Q: What chemical problem does this site on the ABM domain-containing protein from Micromonosporaceae pose?

A: It mixes greasy helical side chains with arginines, glutamates and a lysine, so a binder must bury hydrophobic surface while accommodating both charges. All structures and binding effects here are computed, with no experimental measurement behind them.

Q: The target sequence is: MLTLINEFTVTGDVDEFLAVLEDFNKYMSTQPGSGGYRLLRSTRRPGVFVELADWESAEAHQAAVRSEGFLPLVARLRPLVEKSVPDLYETLRVEETVAG

The starting antibody Fv, numbered sequentially along each chain, is: VH: QVQLQESGPGLVKPSETLSLTCTVSGGSISNGISFWGWIRQPPGKGLEWIGSIYYSGRTYYNPSLKSRVTISVDTSKNQFSLKMNSMTAADTAVYYCARRRLRPIDNSLLSFTLAFDYWGQGTLVTVSS VL: QSALTQPPSVSGAPGQRVAISCTGSSASIESDEGVHWYQQLPRTAPKLLIYGNSNRPSGVPDRFSGSQSGTSASLVITGLQPEDEADYFCQSYDKKLNAEVFGTGTKVTVL

Do VH Ile33Ser, Phe35Tyr and Ile105Ser improve binding, or are they a liability?

A: They are a large predicted liability, leaving no reliable pose. VH Ile33 rests on target Leu71, Pro72 and Ala75, VH Phe35 on Ala75 and Pro79, and VH Ile105 grazes Lys83. Serine may sacrifice hydrophobic cover, but no mutation is isolated.

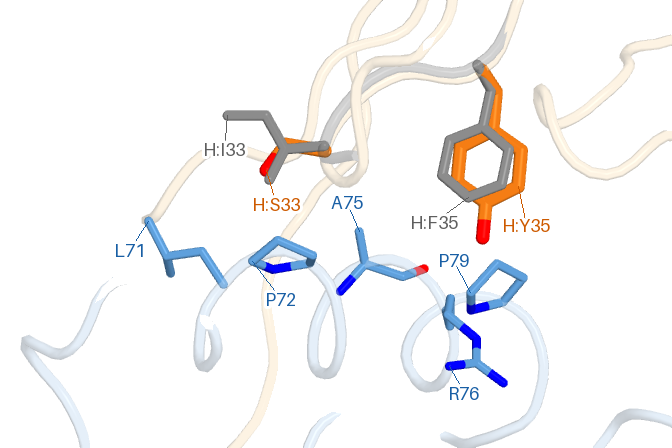
VH Phe35Tyr and Ile33Ser near target Leu71, Ala75 and Pro79, with old side chains gray, new ones orange and the target blue. Only one of the repeated predictions is pictured each time, with dashes for its possible hydrogen bonds; the text counts only contacts that most of the models share.

Q: Would VH Gly32Thr and Phe112Trp with VL Asp32Glu mature affinity?

A: No, predicted affinity erodes sharply, and the pose becomes uncertain. VH Gly32 skims target Pro72 and Ala75, VH Phe112 contacts Leu71 and Val74, and VL Asp32 salt-bridges Arg78. All three grow, so crowding is plausible.

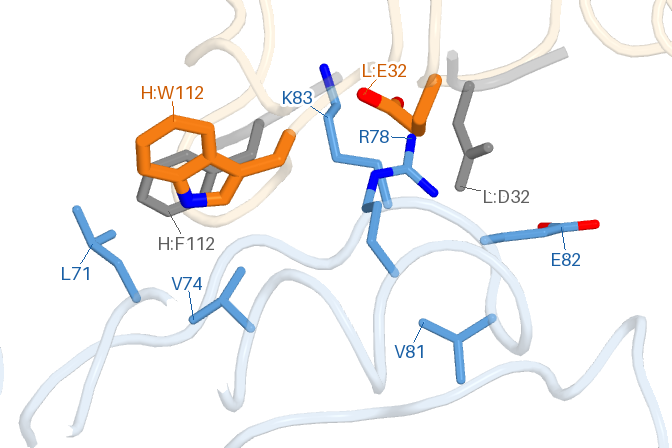
VL Asp32Glu and VH Phe112Trp near target Leu71, Val74 and Arg78.

Q: Do VH Asn107Leu and Ser108Thr impair binding?

A: No, predicted binding improves, and this becomes the baseline. Neither CDR-H3 position had a steady contact; now VH Leu107 lies against target Val65 and Arg66, while VH Thr108 brushes Gln62. VL Glu33 also gains a salt bridge to Arg78, and VH Leu102 trades Arg78 for Leu71. Extra nonpolar contact may help, though the credit can't be divided.

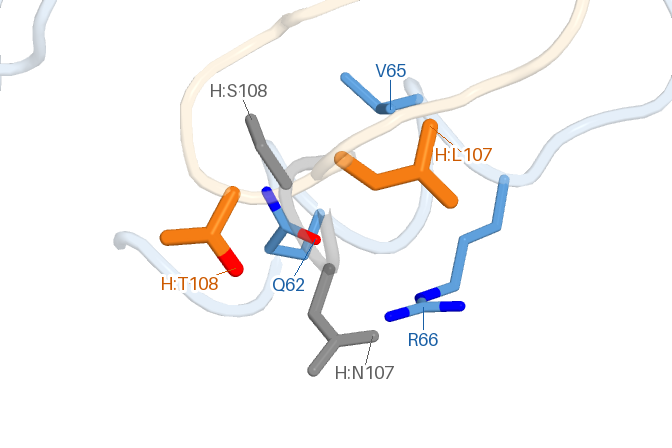
VH Asn107Leu and Ser108Thr near target Gln62, Val65 and Arg66.

Q: What happens with VH Tyr60Asp, Leu102Arg and Leu109Arg?

A: Predicted binding decreases steeply, with no dependable pose. VH Tyr60 covers target Pro79, VH Leu102 meets Leu71, Val74 and Ala75, and VH Leu109 grazes Pro86. Charges probably suit these nonpolar partners poorly.

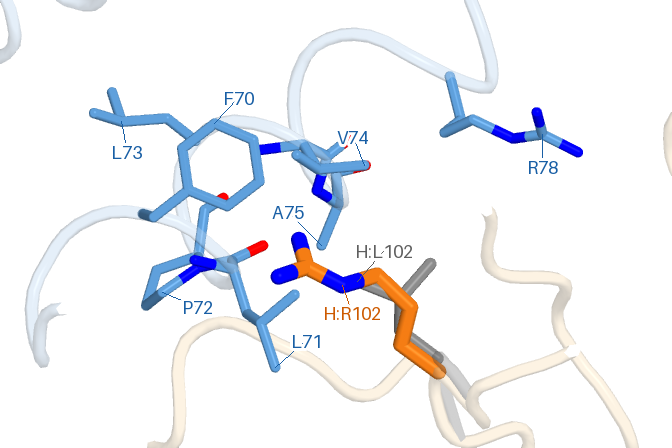
VH Leu102Arg near target Leu71, Val74 and Ala75.

Q: Is VL Glu30Gly an improvement or a liability?

A: Neither; it is predicted to be about neutral, so the baseline stays. This CDR-L1 position has no steady target contact before or after.

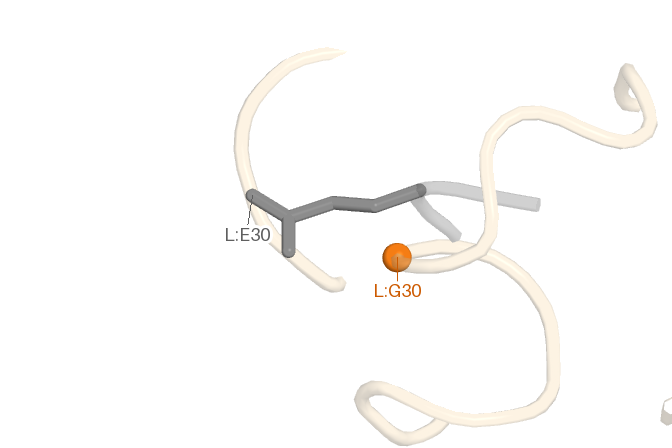
VL Glu30Gly, with no target residue close enough to draw.

Q: Are VH Phe35Pro and VL Glu33Gly affinity-maturing?

A: No, modelled affinity erodes badly, and no convincing pose remains. The pair removes the ring against target Ala75 and Pro79 and the acid paired with Arg78. Proline and glycine could also disturb their loops.

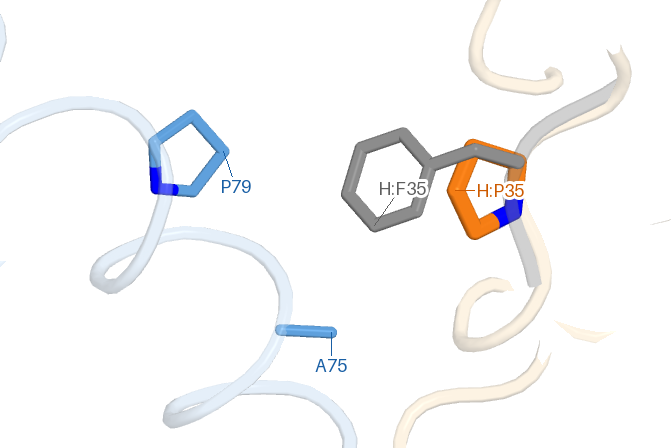
VH Phe35Pro near target Ala75 and Pro79.

Q: Do VH Leu102Phe and Phe112Tyr with VL Asp32Asn impair binding?

A: Yes, predicted binding is severely impaired, without a trustworthy pose. VH Leu102 and Phe112 share target Leu71 and Val74, while VL Asp32 hydrogen-bonds to the Lys83 backbone. Added bulk, a buried hydroxyl or the lost charge could each be responsible.

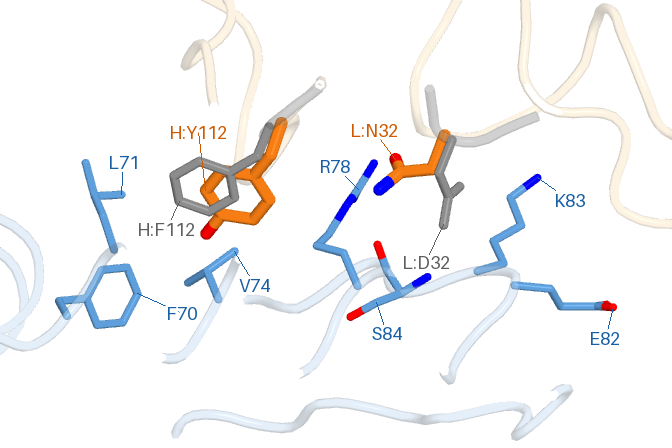
VH Phe112Tyr and VL Asp32Asn near target Phe70, Val74 and Lys83.

Q: What follows from VH Gly32Leu, Ile33Phe and Tyr54Leu?

A: Predicted binding decreases greatly, and the pose is unresolved. VH Gly32 and Ile33 sit by target Pro72, where larger side chains may not fit, and VH Tyr54 gives up the ring that leans on Arg76.

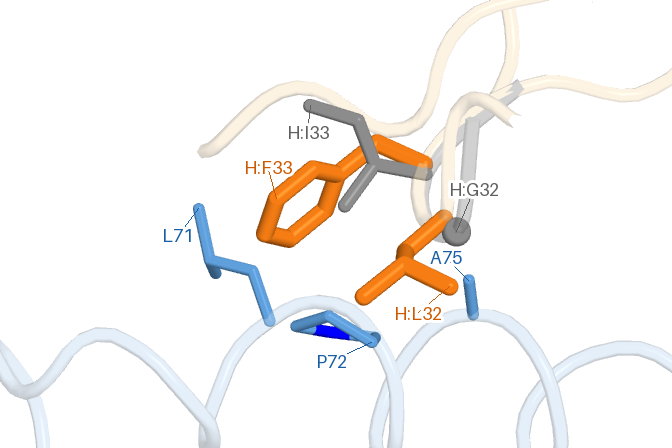
VH Ile33Phe and Gly32Leu near target Leu71, Pro72 and Ala75.

Q: Does VH Phe112Ser help, or is it a liability?

A: It is a large predicted liability on its own, leaving no credible pose. The ring nestles against target Phe70, Leu71 and Val74, while the residue's backbone hydrogen-bonds to Arg78. Serine keeps that backbone, so the ring's fit is probably what matters.

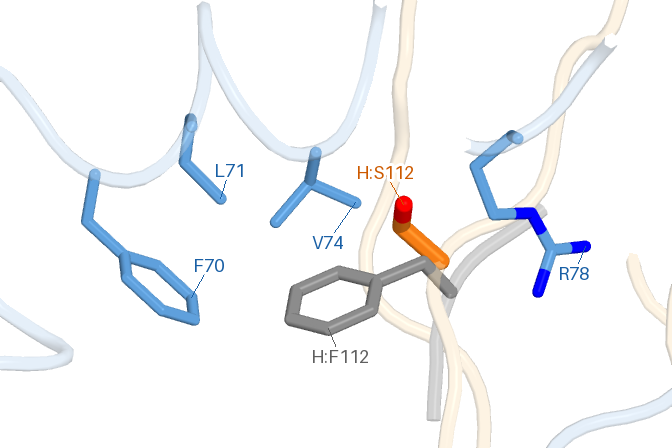
VH Phe112Ser near target Phe70, Leu71, Val74 and Arg78.

Q: Would VL Ser28Asn count as affinity-maturing?

A: Yes, it matures predicted affinity and becomes the baseline. Neither residue steadily touches the target, and VL Glu33 loses its salt bridge to target Arg78, so the contacts don't explain the gain.

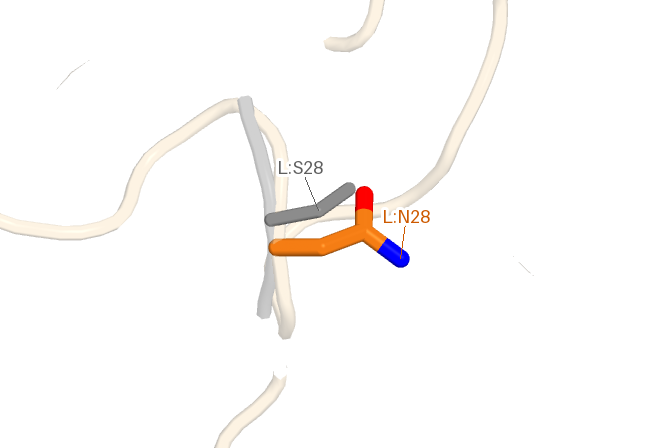
VL Ser28Asn, with no target residue close enough to draw.

Q: Do VH Tyr54Asp and Phe112Met with VL Lys95Arg impair binding?

A: Yes, modelled binding is heavily impaired, with no secure pose. The VH mutations remove rings from target Arg76 and the Phe70 patch, and the VL mutation reshapes the salt-bridge partner of Glu82. The lost rings may matter, though this round can't separate the causes.

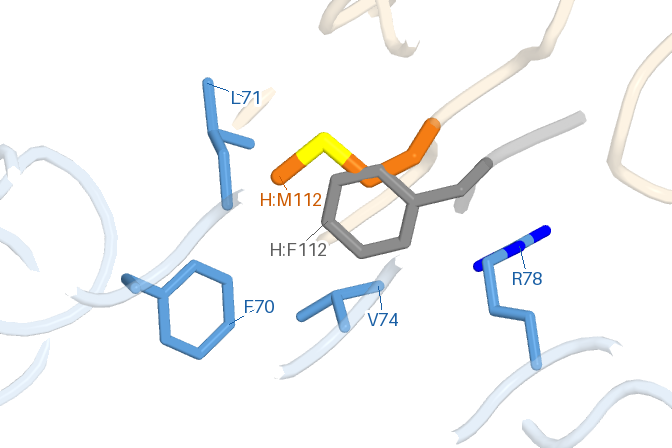
VH Phe112Met near target Phe70, Leu71 and Val74.

Q: What does VH Asn31Asp do to binding?

A: Predicted binding roughly stays put, and the baseline stands. Neither side chain at this CDR-H1 position holds a steady target contact.

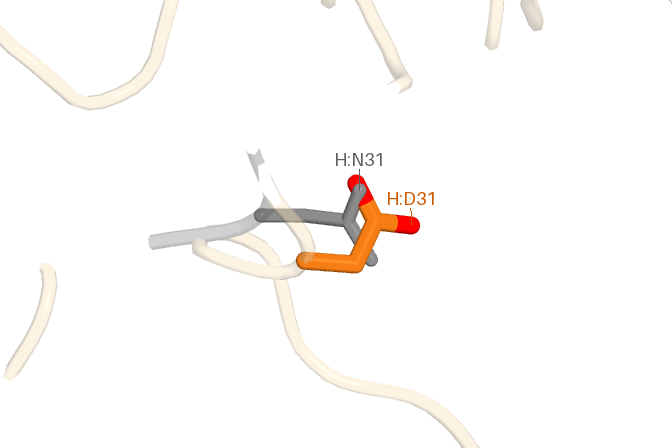
VH Asn31Asp, with no target residue close enough to draw.

Q: Is VH Leu102Ile a benefit or a liability?

A: It is a large predicted liability, and the pose is no longer reliable. Leucine fits against target Leu71, Val74 and Ala75. Isoleucine is just as greasy but branches nearer the backbone, which suggests that shape matters here.

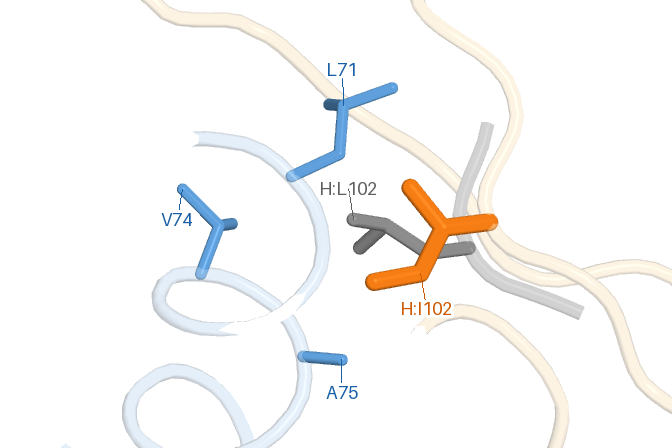
VH Leu102Ile near target Leu71, Val74 and Ala75.

Q: Does VH Leu110Ala mature affinity?

A: No, it erodes predicted affinity. Leucine reaches target His61, Val65, Phe70 and Pro86, whereas alanine keeps only Val65 and Phe70. VH Pro104 also loses Leu71, and VH Leu107 loses Val65. The shorter side chain seems to leave this patch underfilled.

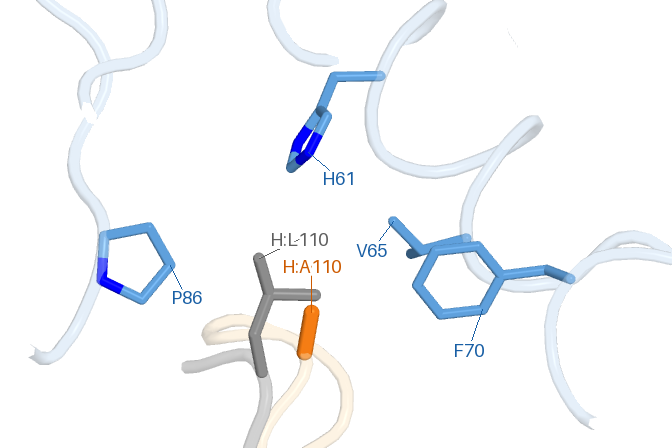
VH Leu110Ala near target His61, Val65, Phe70 and Pro86.

Q: Do VH Phe35Tyr and Ser111Leu with VL Tyr93Lys impair binding?

A: No, predicted binding improves, making this the baseline. VH Tyr35 keeps target Ala75 and Pro79 and adds a hydrogen bond to the Ala75 backbone. VH Leu111 reaches Val85, where serine had no steady contact. VL Tyr93 only grazed Thr11; lysine hydrogen-bonds to the backbones of Arg78 and Val81, despite Arg78's like charge.

VL Asp32 regains its Arg78 salt bridge, while VH Pro104, Leu107 and Leu110 lose contact with Leu71, Val65 and Phe70, respectively. No mutation earns sole credit, but VH Phe35Tyr, also present in the first round, is tolerated in this company.

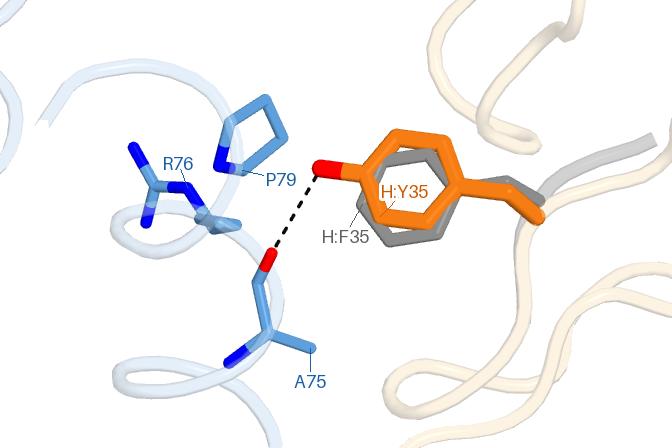
VH Phe35Tyr near target Ala75, Arg76 and Pro79.

Q: Which design comes out best overall?

A: This last one, predicted to bind far better than the start, with a confidently modelled interface. It carries VH Phe35Tyr, Asn107Leu, Ser108Thr and Ser111Leu, plus VL Ser28Asn and Tyr93Lys.

Its sequence is: VH: QVQLQESGPGLVKPSETLSLTCTVSGGSISNGISYWGWIRQPPGKGLEWIGSIYYSGRTYYNPSLKSRVTISVDTSKNQFSLKMNSMTAADTAVYYCARRRLRPIDLTLLLFTLAFDYWGQGTLVTVSS VL: QSALTQPPSVSGAPGQRVAISCTGSSANIESDEGVHWYQQLPRTAPKLLIYGNSNRPSGVPDRFSGSQSGTSASLVITGLQPEDEADYFCQSKDKKLNAEVFGTGTKVTVL

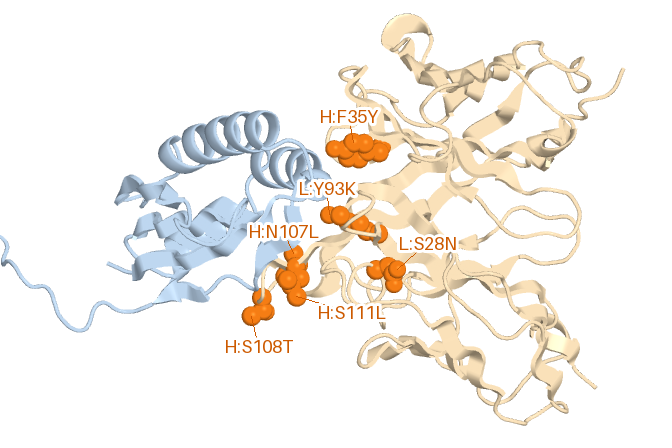
The final complex, with the target pale blue, the binder pale orange and side chains differing from the start as orange spheres.

Q: What does this target want from a binder?

A: The predictions favor closely fitted hydrophobic side chains in CDR-H3: phenylalanine at VH 112 and leucine at VH 102 against target Leu71 and Val74, and leucine at VH 110 by Val65 and Pro86. Single mutations support all three.

With less direct evidence, they favor VH Ile33, Tyr35, Tyr54 and Tyr60 along the target helix, and VH Leu109 and Leu111 over Val85. At the polar edge, VH Arg58 pairs with target Glu16, VL Asp32 pairs with Arg78, and VL Lys93 bonds to the target backbone.

They disfavor shrinking or rebranching the core side chains, and probably also enlarging them or putting charges against the nonpolar patch.